Student: The binder covers a helical face of a four-helix bundle protein from Dialister, where arginines and glutamines lie beside leucines and a tyrosine.

The target, possibly one domain of the protein, is: MSDYRNLKVWHKSRQVTRQVYLLCQNLPDYEKFGLRSQMQRAAVSVSSNITEGSERYHYKEFIHFLEFAKASSSELENQLILCKDLNFFTYEQIKPTLELNSEVRQMINGLIRYLRQRTAEEKN

The starting nanobody is: QVQLVESGGGLVQAGDSLRLSCAASGLTSSNFALGWFRQAPGREREFVASIDWSEGTTYGTDSVKGRFAISRDNAKNTMYLQMNSLKPEDTAVYYCAALWDDSRGQITGYWGQGTQVTVSS

Modelled complex:
């Protein structure tokens, strides 16, 4: 497998993590163990799952971890929207992070499609 | 120890420009992000713009796009916010914030003391 440090999706996912942590500095202290911690864990999980999947020997296993990364990205999206719903942030304040996270999810989908195609070609 | 020092605020007239600086000291790695937040009287603190230091990518809210530009000086660990075409609604205390990855791999957030920007009509 290729070195995960060469994956654009991995670099982009780390940008998401840094932006989430920066934004979370502005959450109320009473959310320290609530939304703040949940968002931070979800963001870290995206890059962590990309990394772990990239270390797997078989493409099928890599795809499995990429699905977990995609799920974590969707969880983060929900939590950002909840921050808007609870009036912790406005849509304008979370929009840049939402767009960055959406870009990462699209890159994950593209990588999954690529890997599935490679697996199907090998069977043929 | 990480310290953030904002400067460049002041009183200006609508249409004027200002350049804010945030000097970050005590940073020992390039894995950080710096951002600008602002808080107008009677309002919640809001995100304005940020820069991911390791990748150099910048982000800003739609309300300031086209008018504000964020940039950096890597040698000085200094972030700038160039504010053009200032409007009275830009009046606020502007805060620098940092997300820092210390030498032990722990992620810590920091706030500056803020610099006042006042835009008169």
């Amino acid at each position: 497998m290729s070195d995960y440090r060469n994956l654009k999706v991995w670099h982009k996912s780390r940008q998401v993590t840094r932006q989430v942590y920066l934004l979370c500095q502005n959450l109320p202290d009473y959310e320290k163990f609530g939304l703040r911690s949940q968002m931070q864990r979800a963001a870290v999980s995206v890059s962590s799952n990309i990394t772990e999947g990239s270390e797997r020997y078989h493409y099928k296993e890599f795809i499995h971890f990429l699905e977990f990364a995609k799920a974590s990205s969707s969880e983060l999206e929900n939590q950002l929207i909840l921050c808007k719903d609870l009036n912790f942030f406005t849509y304008e304040q979370i929009k840049p992070t939402l767009e960055l996270n959406s870009e990462v999810r699209q890159m994950i989908n593209g990588l999954i499609r690529y890997l599935r195609q490679r697996t199907a070609e090998e069977k043929n | 120890q990480v310290q953030l020092v904002e400067s460049g605020g002041g009183l200006v007239q609508a249409g004027d420009s200002l350049r804010l600086s945030c000097a970050a000291s005590g940073l020992t790695s390039s894995n950080f992000a710096l951002g600008w937040f602002r808080q107008a009287p009677g309002r919640e603190r809001e995100f304005v713009a940020s820069i991911d230091w390791s990748e150099g990518t910048t982000y800003g809210t739609d309300s300031v796009k086209g008018r504000f530009a964020i940039s950096r000086d890597n040698a000085k660990n200094t972030m700038y916010l160039q504010m053009n075409s200032l409007k009275p609604e830009d009046t606020a205390v502007y805060y620098c914030a940092a997300l820092w990855d210390d030498s032990r791999g722990q992620i810590t957030g920091y706030w500056g003391q803020g610099t006042q920007v006042t835009v008169s009509s």

How do they meet?

Tutor: Every structure and binding effect here is inferred by computation, not observed. Numbering runs sequentially along each chain, without an antibody scheme. The binder's CDR2 meets target Gln15, Arg18 and Gln19, and CDR3 reaches Arg18, Tyr21 and Gln25. Its framework covers target Leu22, Leu23, Asn26 and a second helical stretch around Gln93. Each variant is compared with the parent, the best design so far.

Student: In CDR3, Gly109 only grazes target Gln25. What does Gly109Asn do?

Tutor: The variant is inferior by the score and has no reliable pose. Losing glycine's flexibility may strain the loop as it stands, but no contacts are available to test that.

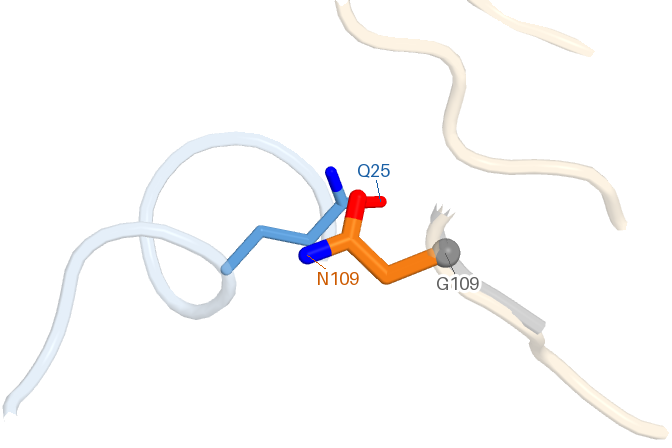
Gly109Asn superimposed on the parent's pose near target Gln25, with the old side chain gray, the new one orange and target residues blue. Only one of the repeated predictions is pictured each time, with dashes for its possible hydrogen bonds; the text counts only contacts that most of the models share.

Student: What about Asp101Glu/Ile107Phe/Gly109Asn, all in CDR3? Asp101 has no lasting contact, Ile107 rests on target Tyr21, and Gly109 skims Gln25.

Tutor: Predicted binding is improved, and this becomes the parent. Glu101 forms salt bridges with target Arg14 and Arg18, Phe107 packs against Thr17 and Tyr21, and Asn109 hydrogen-bonds to Gln25. The longer acid probably reaches charges that aspartate misses, while the ring covers more helix. Since Gly109Asn alone is inferior, one or both companion swaps appear to be needed, though their shares are unknown.

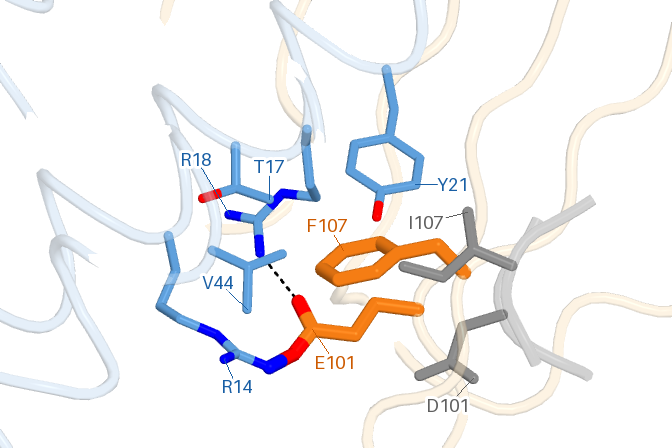
Ile107Phe and Asp101Glu with target Arg14, Thr17, Arg18, Tyr21 and Val44.

Student: Gly35 in CDR1 lies at the fringe of target Leu22. How does Gly35Ile fare?

Tutor: It is far inferior by the score, and the complex cannot be placed with confidence. Isoleucine suits leucine chemically, but there may be no room here for a branched side chain.

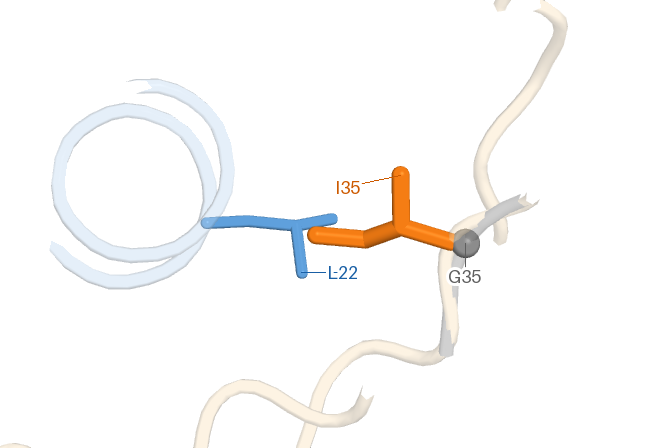
Gly35Ile overlaid on the parent's pose beside target Leu22.

Student: And Asp52Gly/Tyr59Trp/Glu101Asp? In CDR2, Asp52 pairs with target Arg18 and Tyr59 lies against Pro96 and Leu100. Glu101 bridges to Arg14 and Arg18.

Tutor: Predicted binding is greatly reduced, with no dependable pose. Removing one acid and shortening the other plausibly weakens the hold on the arginines, although the bulkier tryptophan could also contribute.

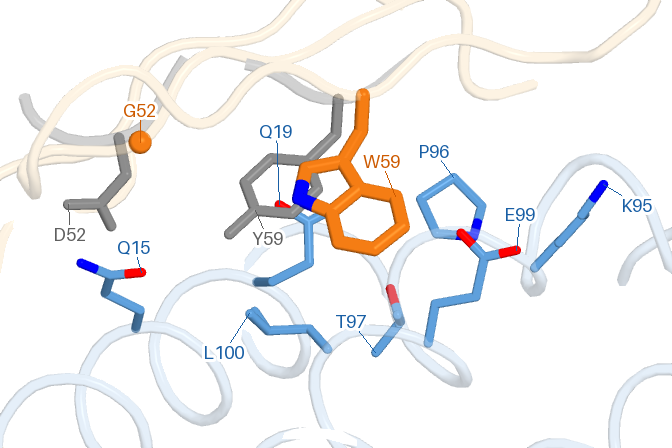
Tyr59Trp and Asp52Gly overlaid on the parent's pose, with target residues including Gln15, Gln19, Pro96 and Leu100.

Student: What happens with Leu99Phe/Gly105Arg in CDR3? Leu99 nestles against target Arg18, Tyr21 and Leu22, while Gly105 brushes Arg14.

Tutor: The score puts it far below the parent, and its placement is uncertain. Phenylalanine may overfill the space at 99, or the added arginine may repel target Arg14. This variant cannot separate the two.

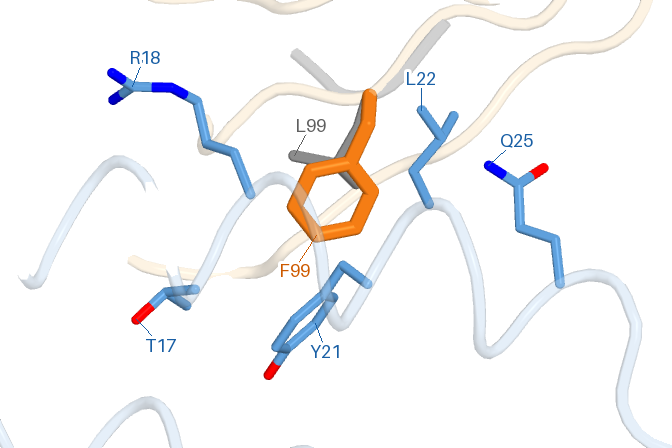
Leu99Phe overlaid on the parent's pose among target Thr17, Arg18, Tyr21, Leu22 and Gln25.

Student: Asn31 in CDR1 makes only slight contact with target Arg18. What about Asn31Val?

Tutor: Predicted binding is sharply reduced, and no convincing pose emerges. So faint a contact does not explain the loss; asparagine might help shape the loop.

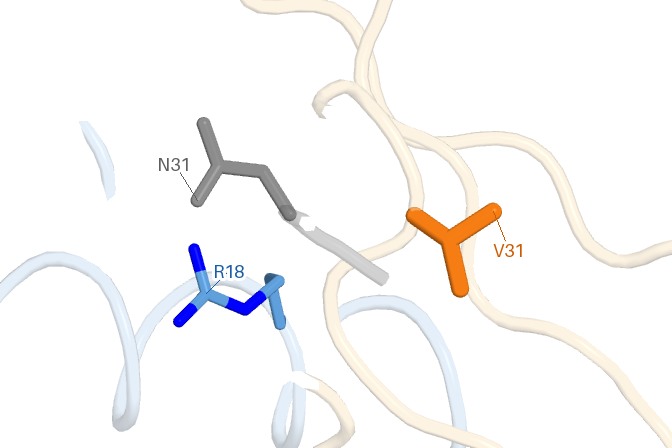
Asn31Val overlaid on the parent's pose near target Arg18.

Student: Ser54 in CDR2 hydrogen-bonds to target Arg18. What does Ser54Asp give?

Tutor: A variant far inferior by the score, without a trustworthy pose. An acid beside arginine sounds attractive, but the binder already has Asp52 and Glu55 nearby. Another negative charge may repel them or distort the turn.

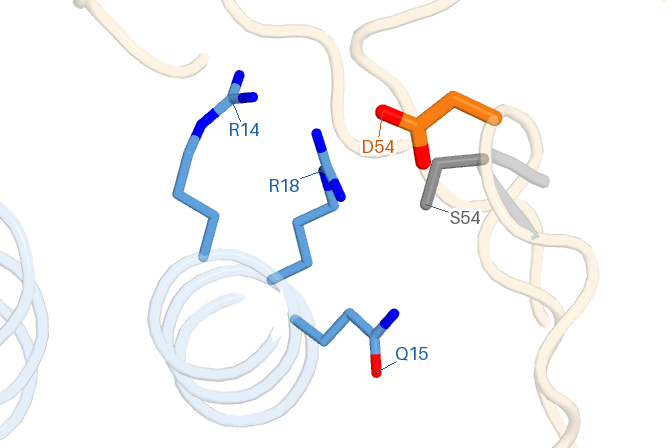
Ser54Asp with target Arg14, Gln15 and Arg18.

Student: And Asp52Arg, at the salt bridge to target Arg18?

Tutor: Predicted binding is greatly reduced, and the binder finds no settled position. The likely cause is that a long, positive side chain now faces the positive charge that aspartate complements.

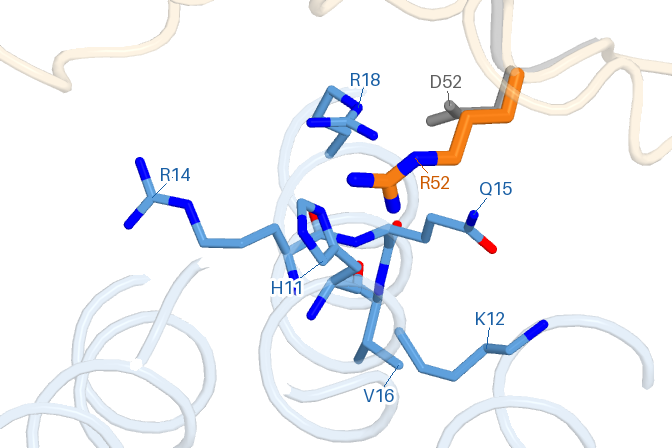
Asp52Arg overlaid on the parent's pose, with target residues including His11, Arg14, Gln15 and Arg18.

Student: Phe107 lies against target Thr17 and Tyr21. How does Phe107Val compare?

Tutor: By the score it is far inferior, with no reliable pose. Valine is hydrophobic too, but probably too short to cover the patch that the ring spans.

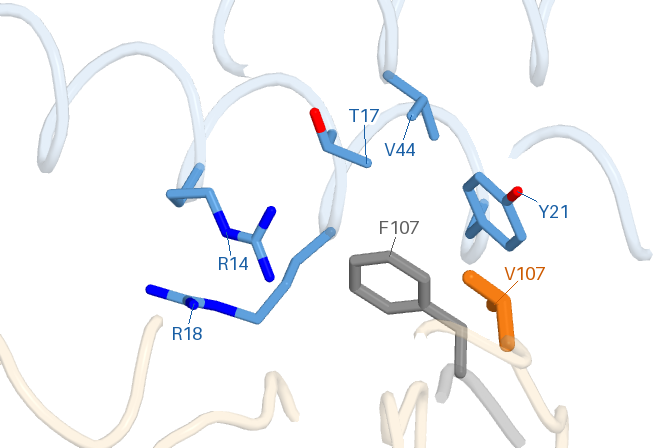
Phe107Val overlaid on the parent's pose with target Arg14, Thr17, Arg18, Tyr21 and Val44.

Student: What about Leu99Val, where leucine contacts target Arg18, Tyr21 and Leu22?

Tutor: Predicted binding is greatly improved, making this the parent. Val99 keeps the same partners, while binder Asn109 gains a hydrogen bond to the backbone of target Tyr21, and binder Asp62 now touches Glu92. The smaller side chain may let CDR3 settle closer to the helix. That would also fit crowding in the Phe99 variant.

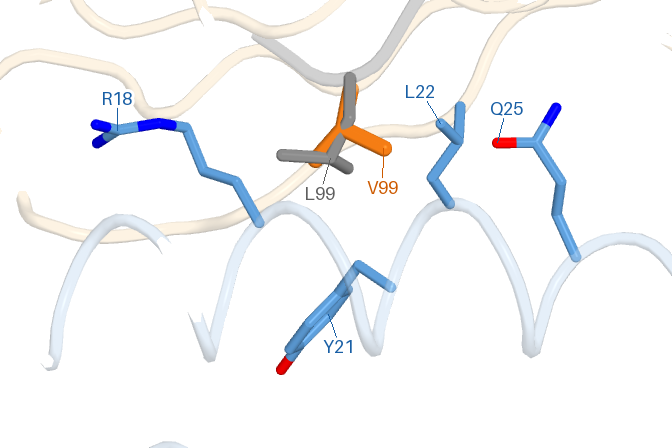
Leu99Val with target Arg18, Tyr21, Leu22 and Gln25.

Student: Asn109 now hydrogen-bonds to both target Gln25 and the Tyr21 backbone. What does Asn109Asp do?

Tutor: It is inferior by the score. Asp109 keeps Gln25 and gains a salt bridge to target Arg36, but loses the backbone bond. Contacts to target Gln15 also shift from binder Glu55 to Thr57. Aspartate cannot donate a hydrogen bond to a backbone carbonyl as asparagine can, and the new charge pair apparently fails to compensate.

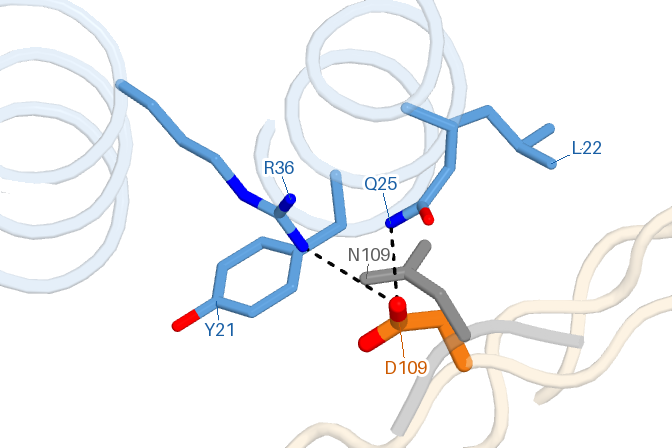
Asn109Asp with target Tyr21, Leu22, Gln25 and Arg36.

Student: Ser50 in CDR2 hydrogen-bonds to target Gln19, and Gly105 skims Arg14. What comes of Ser50Lys/Gly105Pro?

Tutor: Predicted binding is greatly reduced, and the pose is unresolved. Lysine may be too long for serine's place, and proline may restrict the bend of CDR3. Either could be responsible.

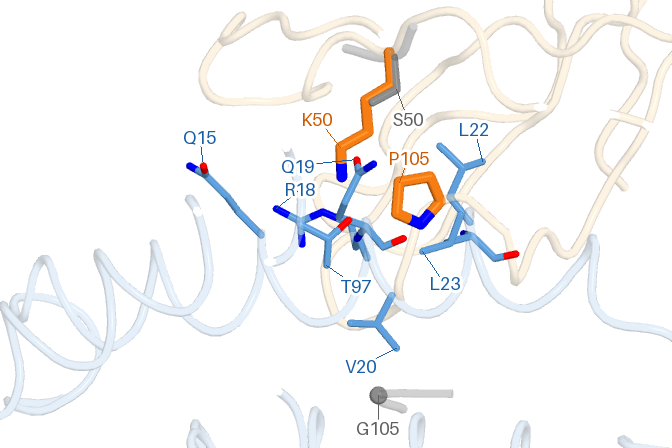
Ser50Lys and Gly105Pro overlaid on the parent's pose, with target residues including Gln15, Arg18, Gln19 and Leu22.

Student: And Thr57Ser/Arg104Ser? In this parent, Thr57 of CDR2 hardly reaches target Gln15, and Arg104 of CDR3 has no consistent partner.

Tutor: This variant is superior by the score and takes over as parent. Ser57 hydrogen-bonds to target Gln15, while Ser104 remains without a steady contact. Elsewhere, binder Ala33 packs against Arg18 as Phe107 leaves it, and binder Asp62 moves away from the like-charged Glu92 to lean on Lys95. Serine may position its hydroxyl more freely, and losing an arginine may ease repulsion from this positive face. Neither swap is tested alone.

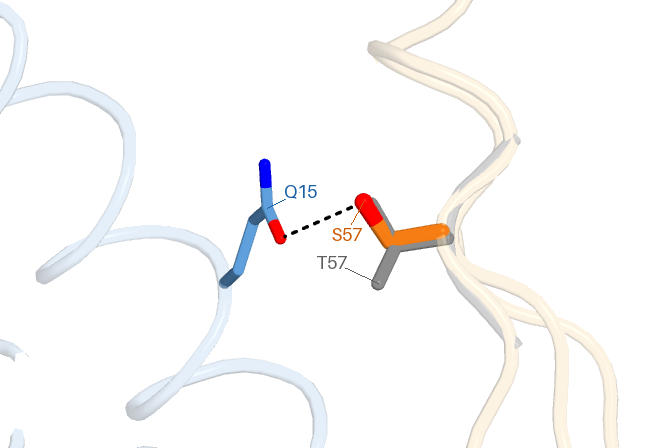
Thr57Ser beside target Gln15.

Student: Asp52 touches target Gln15 as well as pairing with Arg18. What about Asp52Asn?

Tutor: Predicted binding is greatly reduced. Asn52 still touches Gln15, but offers Arg18 only a hydrogen bond. Binder Ser54 loses its bond to Arg18, and Glu55 trades its Gln15 hydrogen bond for a salt bridge to that arginine. Since the shape hardly changes, the charge at 52 seems to matter, consistent with the glycine and arginine variants.

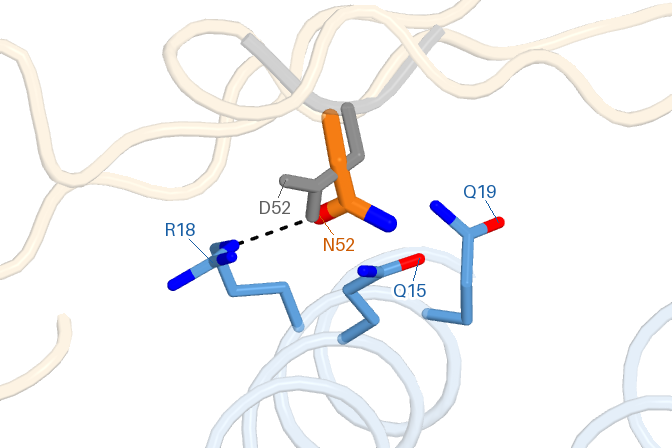
Asp52Asn with target Gln15, Arg18 and Gln19.

Student: How does Phe32Tyr/Leu34Tyr/Phe107Asp fare? In CDR1, Phe32 and Leu34 just graze target Arg18 and Leu22, respectively, while Phe107 covers Thr17 and Tyr21.

Tutor: It is far inferior by the score and lacks a credible pose. Aspartate at 107 gives up the broad nonpolar surface, as valine does, though the tyrosines might also disturb the nanobody's own packing.

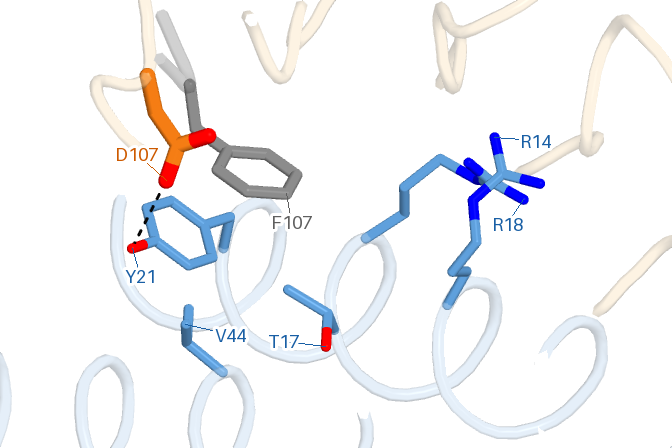
Phe107Asp with target Arg14, Thr17, Arg18, Tyr21 and Val44.

Student: What about Glu55Asp/Ser57Asp/Asn109Asp? Glu55 and Ser57 hydrogen-bond to target Gln15, and Asn109 to Gln25 and the Tyr21 backbone.

Tutor: Predicted binding is sharply reduced. Asp55 keeps its bond, but Asp57 only brushes target Lys12 and Gln15. Asp109 holds Gln25 without the Tyr21 backbone, and binder Asp62 again approaches Glu92. The lost hydrogen bonds and the clustering of acids in CDR2 may both contribute.

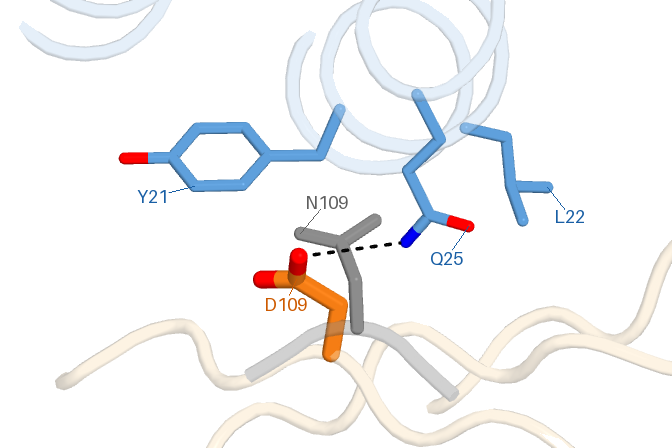
Asn109Asp with target Tyr21, Leu22 and Gln25.

Student: And Ser57Thr/Asn109Asp, from those same contacts with target Gln15, Gln25 and Tyr21?

Tutor: The score marks it far inferior. Thr57 still bonds to Gln15, and Asp109 to Gln25, but the Tyr21 backbone bond disappears. Binder Ala33, Phe47 and Glu55 lose their respective contacts with target Arg18, Gln93 and Gln15, and Asp62 sits near Glu92. Every Asp109 variant lacks that backbone bond, which suggests a shared cause, although threonine may add to the loss here.

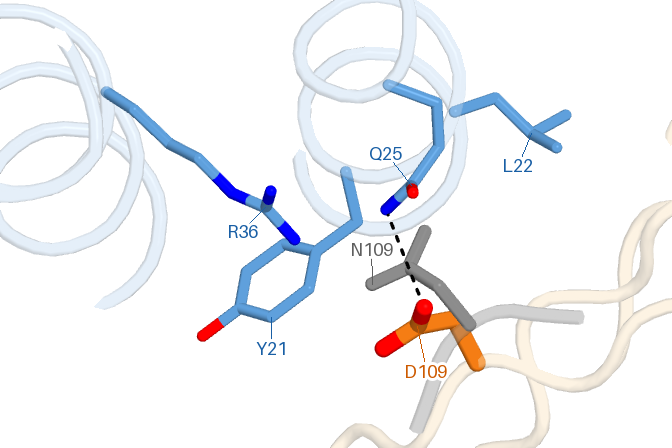
Asn109Asp with target Tyr21, Leu22, Gln25 and Arg36.

Student: Which design comes out best?

Tutor: The one carrying Thr57Ser/Leu99Val/Asp101Glu/Arg104Ser/Ile107Phe/Gly109Asn. It is far superior to the start by the score, and its predicted interface is confident.

Its sequence is: QVQLVESGGGLVQAGDSLRLSCAASGLTSSNFALGWFRQAPGREREFVASIDWSEGSTYGTDSVKGRFAISRDNAKNTMYLQMNSLKPEDTAVYYCAAVWEDSSGQFTNYWGQGTQVTVSS

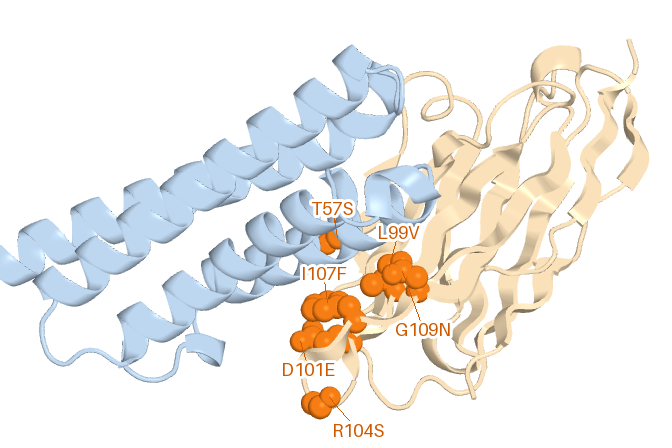
The whole final complex, with the target pale blue, the binder pale orange and side chains that differ from the start as orange spheres.

Student: What does this target want from a binder?

Tutor: The predictions favor well-placed acids against target Arg14 and Arg18: aspartate at binder position 52 and, with less direct evidence, glutamate at 101. Around target Tyr21, they favor a compact valine at 99 and a broad aromatic ring at 107. With that CDR3, asparagine at 109 bonds to both Gln25 and the Tyr21 backbone. Small hydroxyl side chains at 50, 54 and 57 suit target Gln19, Arg18 and Gln15. Framework Phe37, Arg45, Phe47 and Trp111 cover target Leu22 through Asn26, though no swap tests them.

The predictions disfavor neutralizing or reversing the charge at 52, shrinking 107, and putting acids at 54 or 109. They also caution against isoleucine at 35 and valine at 31, where the original residues scarcely contact the target.